# Nanobody variants against a DUF3052 domain-containing protein

The target was a DUF3052 domain-containing protein from Pseudomonadota.

Target sequence: MKSLLDKLGFKPGMTGWVRNRPAAFDETLNLPDTIPDGPADLILSFVTGQDEIAAALDGAMPYYARGGRLWFAYPKKSGSVPSDITRDHGWTALADAGLLAVTQIALDDDWSALRFRYRDEIARLTRKGEAGQSQAA

Starting nanobody, numbered sequentially along the chain: QVQLQESGGGLVQAGGSLRLSCKASGIILSINQITWYRQAPGKERELVALIGPEGYTYTVDSVKGRFTISRDNVQNTVYLEMNNLKPEDTAVYYCNALDAVERKFYWGQGTQVTVSS

The predicted pose of the binder on its target:
């Protein structure tokens, strides 16, 4: 059984930062929740509504280095947490910043997470035989 | 020795314009992420705008449409063009470089911007 950290792509030696972690994830997403001193290899921000996404991006984006893992966790439609966010709706702030969703995973019955990458990083990875979109999909 | 030096701050009336510069030595700004932050008295430092190595820019909602970040690769300088300035834009403005290779942040000393009503 894969851990949540494995599903998020967290590997030994990486720095991680989780933001607004629900208590239910304290053990399974046991990453630092304080502002890091430098860039983080994996950033996971929990958001509940569309009105939180721009502020969550503002806080995370300066610490995201290219090639890293930038994740946003949001409530599932099938879960118990109400939200106006879906996989395809609510993410215009990230799109305006040049970030596109490339991977979705389930964290539990109530939460999904989307990974974002810079648009130009995706285009660079789609060269012959290195197509990140085809591999991620 | 990495050094970042901000300049271009000063006193300006509301509605006015300023251009801040962040000139670097010891680091190439064109291949790194450069961020402008600001800090008003009694407040936490906040993001204003950033520019990535491939030229993507991000500007926070409170200054969107008024502030533009840009880069001059020949001069190794990043700019923040600030238009239609408001008293609430008054702050010390800081330049920050994210060196992805060294995994370090570098900070300038800041430049004061004061907008009078």

Every structure and every gain or loss described here was computed rather than measured.

## Contacts of the binding loops

Carrying tyrosine 56 to histidine, tyrosine 58 to tryptophan and phenylalanine 105 to asparagine, the binder was predicted to be much weaker than the starting design, which remained the template. The variant could not be placed reliably. In the template's CDR2, Tyr56 lay against target Gly98 and Arg119, while Tyr58 covered target Leu57, Met61 and Ala97 and hydrogen-bonded to Asp58. In CDR3, Phe105 rested on target Asp37 to Pro39 and Tyr63, a surface that small, polar asparagine might cover poorly.

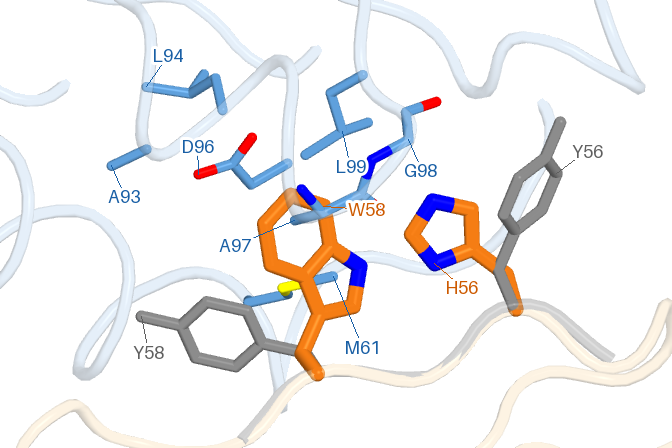
Tyrosine 58 to tryptophan and tyrosine 56 to histidine near target Met61, Ala97 and Gly98, with old side chains gray, new ones orange and target residues blue. In every panel, a dashed line is a polar contact in that particular model; only those that persist from model to model count as bonds in the text.

The complex bearing glutamine 33 to phenylalanine, glutamate 54 to tyrosine and arginine 103 to tyrosine was predicted to be far looser, with no dependable pose. Removing Glu54 should have eased repulsion from target Asp120. However, phenylalanine could not reproduce the hydrogen bond from CDR1's Gln33 to the target's Pro62 backbone, nor tyrosine the salt bridge from Arg103 to target Asp41.

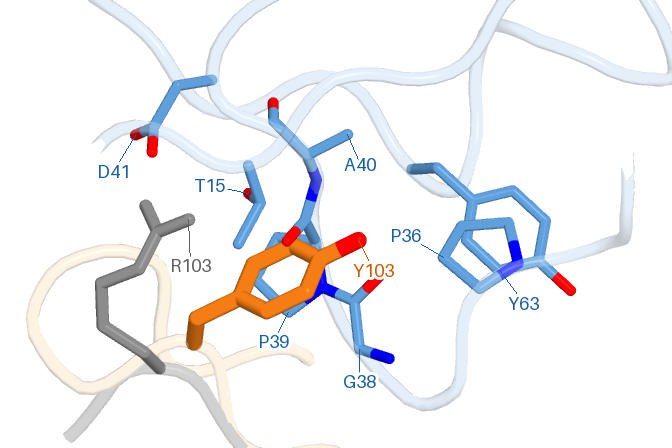
Arginine 103 to tyrosine near target Pro39 and Asp41.

After tyrosine 56 to asparagine and leucine 98 to tryptophan, the modelled interface was more stable, and this variant became the template. Asn56 hydrogen-bonded to target Tyr118, replacing the old contacts with Gly98 and Arg119. Trp98 lay over target Gly38 and Pro39, where leucine had met Pro39 and Ala65. Binder Glu54 left target Asp120 for Arg66, a better charge match that may have offset the loss of the binder's Arg103 salt bridge.

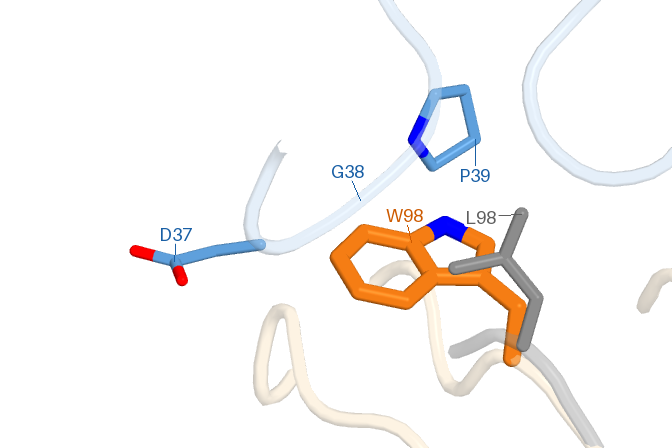
Leucine 98 to tryptophan beside target Asp37, Gly38 and Pro39.

## CDR2 and the target's Arg66, Tyr118 and Asp120

With leucine 50 to valine, glutamate 54 to arginine, asparagine 56 to aspartate and tyrosine 58 to phenylalanine, predicted binding was much weaker. No trustworthy pose emerged, so the explanation rested on the template's contacts. Arginine replaced a salt bridge to target Arg66 with a like charge, valine shortened the reach toward target Met61, and phenylalanine lacked the hydroxyl that bonded to target Asp58.

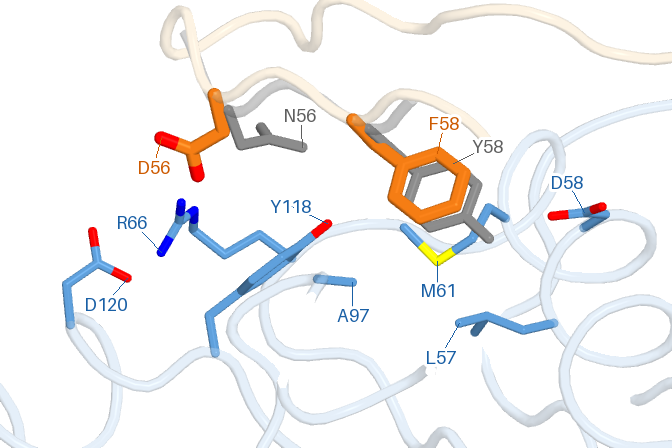
Tyrosine 58 to phenylalanine and asparagine 56 to aspartate near target Asp58, Met61 and Tyr118.

The complex with glutamate 54 to leucine, tyrosine 58 to phenylalanine, tryptophan 98 to methionine and phenylalanine 105 to tyrosine was expected to be far looser, and its geometry was uncertain. The side chains that bonded to target Arg66 and Asp58 were again gone, while both CDR3 rings beside target Gly38 had changed. Any of these could have contributed.

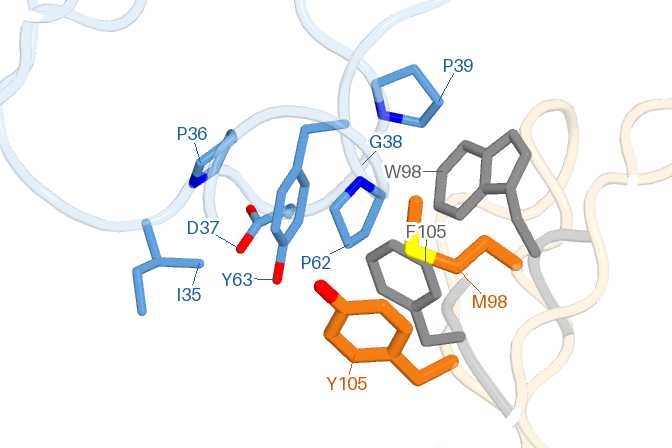
Phenylalanine 105 to tyrosine and tryptophan 98 to methionine near target Gly38, Pro39 and Tyr63.

The interface after isoleucine 31 to glutamate, asparagine 56 to tyrosine and glutamate 102 to arginine was computed to be more stable, making this the new template. Where asparagine had engaged only target Tyr118, the restored tyrosine lay against Arg66, Tyr118 and Asp120 and hydrogen-bonded to both charged residues. That broader reach was a plausible explanation. Binder positions 31 and 102 had no lasting contact before or after, although indirect effects remained possible.

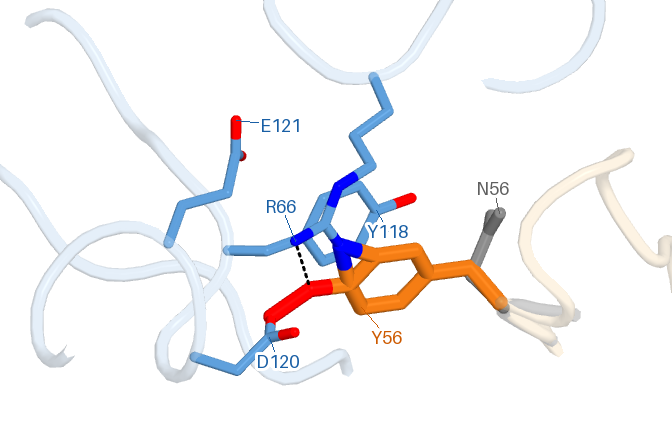
Asparagine 56 to tyrosine among target Arg66, Tyr118 and Asp120.

Carrying isoleucine 34 to threonine, glycine 52 to alanine, glutamate 54 to valine and tryptophan 98 to leucine, the binder was predicted to be stronger, and all these swaps entered the template. Ala52 reached target Tyr118, which glycine had not. Val54 sat against target Asp120 rather than Arg66, without bringing it a like charge. Leu98 gave up target Gly38 but kept Pro39 and added Tyr63 and Ala65. Thr34, like the isoleucine, made no steady contact.

Nearby, binder Tyr56 traded its packing against target Arg66 for Gly98 and bonded to the Asp120 backbone, while binder Gln33 bonded to the target's Met61 backbone. The gain could not be assigned to one swap.

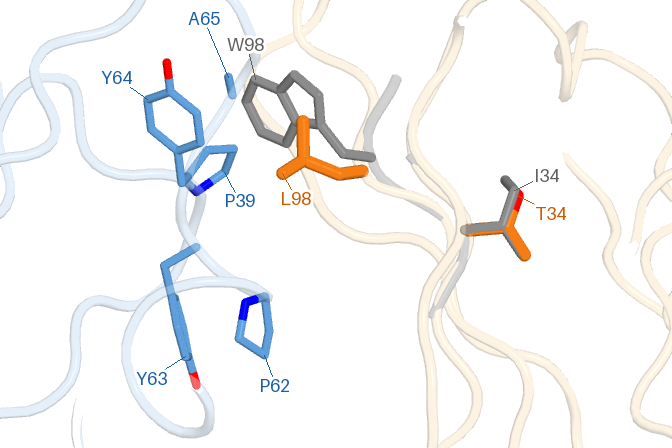
Tryptophan 98 to leucine and isoleucine 34 to threonine, with target Pro39, Tyr63 and Ala65.

## The target's helices and Pro39 loop

The complex bearing alanine 52 to phenylalanine, threonine 57 to aspartate, tyrosine 58 to histidine and arginine 103 to valine was predicted to be much looser, without a settled pose. Phenylalanine may have crowded target Tyr118, and aspartate put a negative charge near target Asp96. Histidine was probably too short to match Tyr58's hydrogen bonds to target Asp58 and the Ala54 backbone. Valine could not form the salt bridge to target Asp41, which this template had regained.

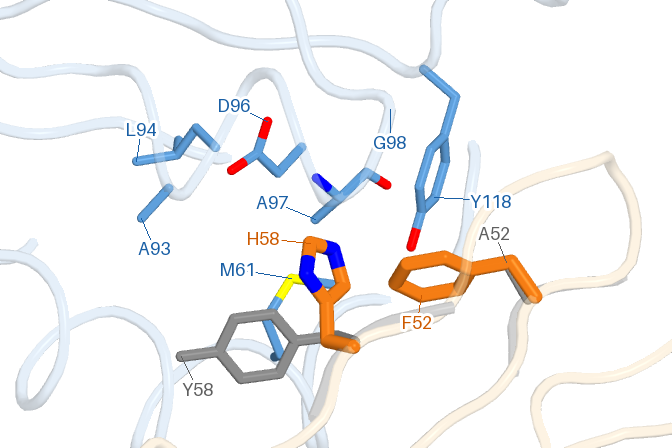
Tyrosine 58 to histidine and alanine 52 to phenylalanine near target Met61, Ala97 and Tyr118.

After tyrosine 56 to aspartate, threonine 57 to asparagine, lysine 104 to tyrosine and phenylalanine 105 to leucine, the modelled interface was far less stable. Asp56 kept none of tyrosine's contacts, perhaps being too short and too acidic beside target Asp120. Leu105 retained target Pro62 and Tyr63 but lost Asp37 to Pro39, which Tyr104 only brushed. Asn57 stayed peripheral. The binder also shifted, separating its Leu47, Ala52 and Tyr58 from target Pro62, Tyr118 and Leu57, respectively.

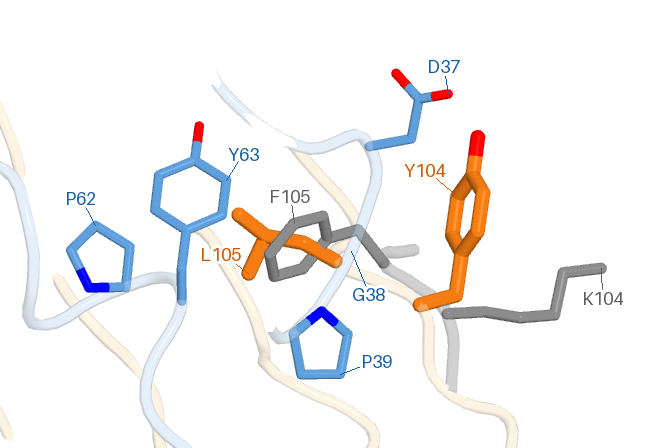
Phenylalanine 105 to leucine and lysine 104 to tyrosine beside target Asp37 to Pro39, Pro62 and Tyr63.

With glutamine 33 to tryptophan, threonine 57 to valine and arginine 103 to asparagine, the binder was expected to be much weaker and had no reliable placement. Thr57 had only grazed the target. The likelier costs were a bulky ring where Gln33 had bonded to the target's Met61 backbone, and the missing charge opposite target Asp41.

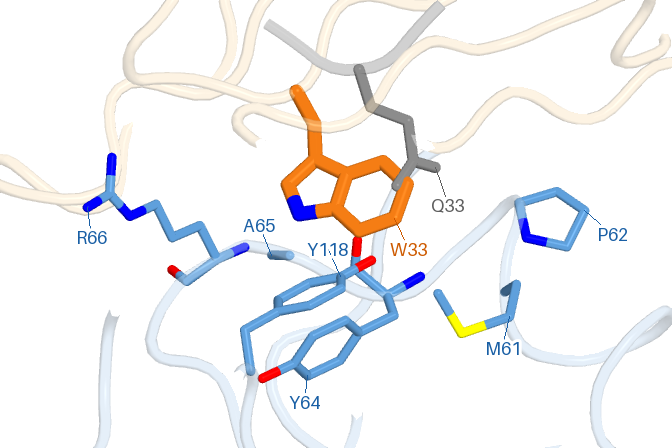
Glutamine 33 to tryptophan near target Met61, Pro62 and Tyr64.

## The CDR2 turn and its flanking contacts

The complex with glutamate 31 to glycine, alanine 52 to glycine, valine 54 to glycine and arginine 102 to glutamate was predicted to be looser than the template's. Gly52 lost target Tyr118, and Gly54 only skimmed target Arg66 and Asp120. Binder positions 31 and 102 still made no steady contact. The result suggested that small side chains in CDR2 supplied useful packing, though the glycines may also have made the loops more flexible.

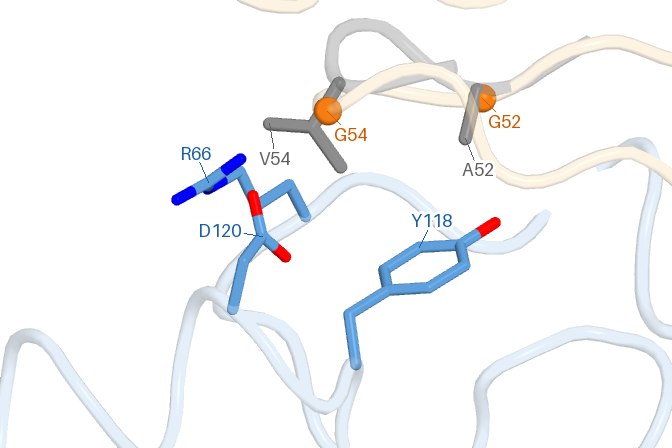
Valine 54 to glycine and alanine 52 to glycine beside target Arg66, Tyr118 and Asp120.

The interface after tyrosine 56 to arginine and leucine 98 to isoleucine was computed to be far less stable, and the pose was unresolved. Arginine might have paired with target Asp120, but it lacked the ring that lay against target Gly98 and Tyr118, and it approached target Arg66 and Arg119. Isoleucine's branching may have fitted poorly among target Pro39, Tyr63 and Ala65.

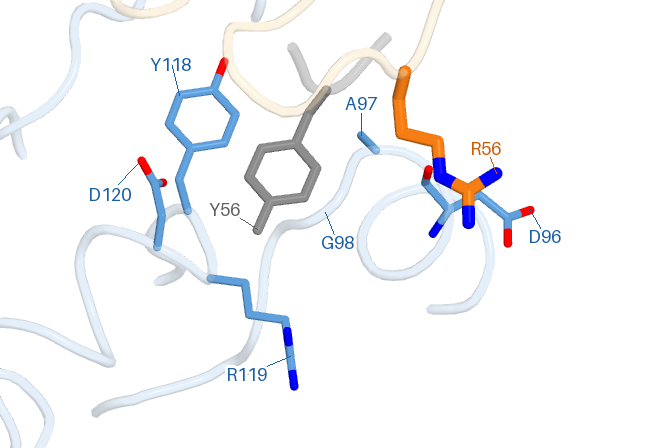
Tyrosine 56 to arginine near target Gly98, Tyr118, Arg119 and Asp120.

Carrying tyrosine 58 to lysine and leucine 98 to glutamate, the binder was predicted to be much weaker, with no convincing pose. Both swaps put charges on largely nonpolar patches, at target Leu57 and Ala97 and at target Pro39 and Ala65. Any attraction between lysine and target Asp58 apparently failed to compensate.

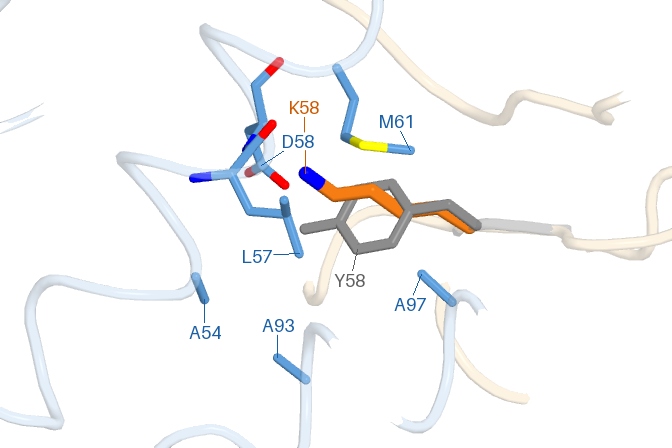
Tyrosine 58 to lysine near target Leu57, Asp58 and Ala97.

The complex bearing glutamine 33 to phenylalanine, valine 54 to arginine, tyrosine 56 to arginine and leucine 98 to phenylalanine was expected to be far looser and could not be modelled with confidence. Gln33's hydrogen-bonding amide was gone, and the arginines may have been repelled by target Arg66 and Arg119. Size alone was a doubtful explanation at binder position 98, where tryptophan had been tolerated earlier.

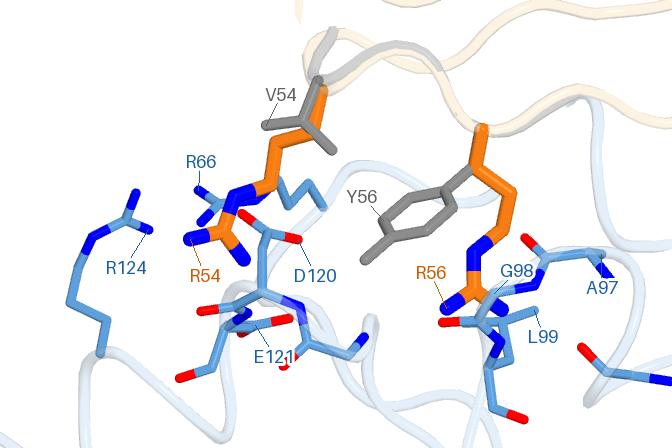
Tyrosine 56 to arginine and valine 54 to arginine near target Arg66, Arg119 and Asp120.

After glutamine 33 to leucine, leucine 50 to glutamine, tyrosine 56 to phenylalanine and arginine 103 to tyrosine, the predicted interface was far less stable, leaving the pose in doubt. The swaps removed the groups that bonded to the target's Met61 backbone, Asp120 backbone and Asp41. Gln50 also brought a polar amide to where leucine had covered target Met61 and Pro62.

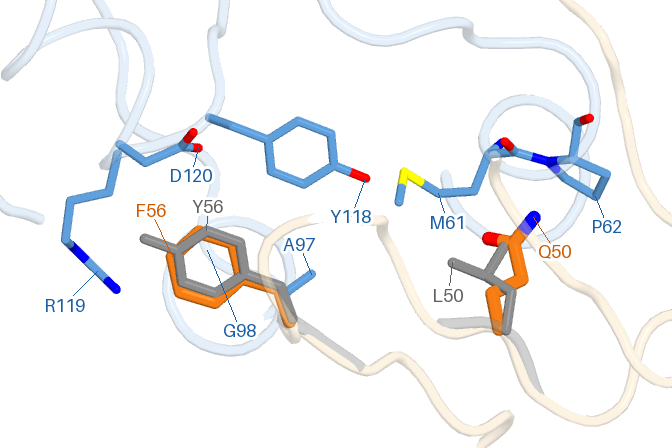
Tyrosine 56 to phenylalanine and leucine 50 to glutamine near target Met61, Pro62, Tyr118 and Asp120.

## The complex as a whole

The best design was the template that introduced Ala52 and Val54, predicted to bind far better than the start through a confidently modelled interface. It also carried Glu31, Thr34 and Arg102, while positions 56 and 98 had returned to their original residues.

Final sequence: QVQLQESGGGLVQAGGSLRLSCKASGIILSENQTTWYRQAPGKERELVALIAPVGYTYTVDSVKGRFTISRDNVQNTVYLEMNNLKPEDTAVYYCNALDAVRRKFYWGQGTQVTVSS

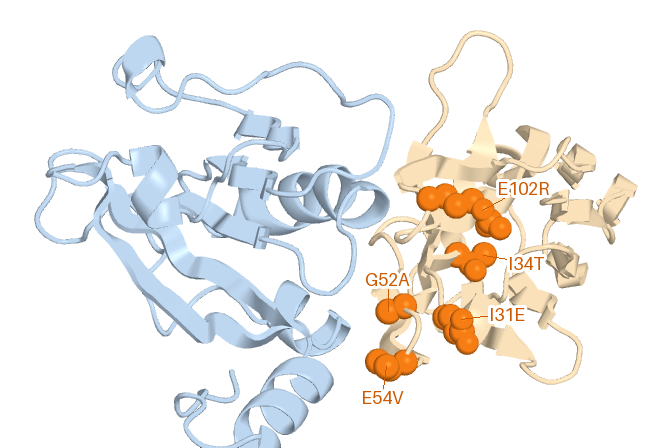
The final complex, with the target pale blue, the binder pale orange and side chains that differ from the start as orange spheres.

The predictions favored nonpolar cover over target Met61 and Pro62, supplied by binder Tyr37, Leu47 and Leu50, and over the Pro39 loop and Tyr63, supplied by binder Leu98 and Phe105. Binder Tyr58 combined packing with hydrogen bonding at the target's Asp58 helix, and binder Tyr56 did likewise at target Tyr118 and Asp120, although asparagine had also served there. Small nonpolar residues suited binder positions 52 and 54. Binder Gln33 offered an amide to the target backbone, and Arg103 a positive charge to target Asp41.

The predictions argued against glycines at both 52 and 54, charged residues at 56, 58 or 98, and replacing Gln33, Leu50, Tyr58, Arg103 or Phe105. Because every variant combined swaps, these were recurring patterns or inferences from contacts, and none was established for a single position.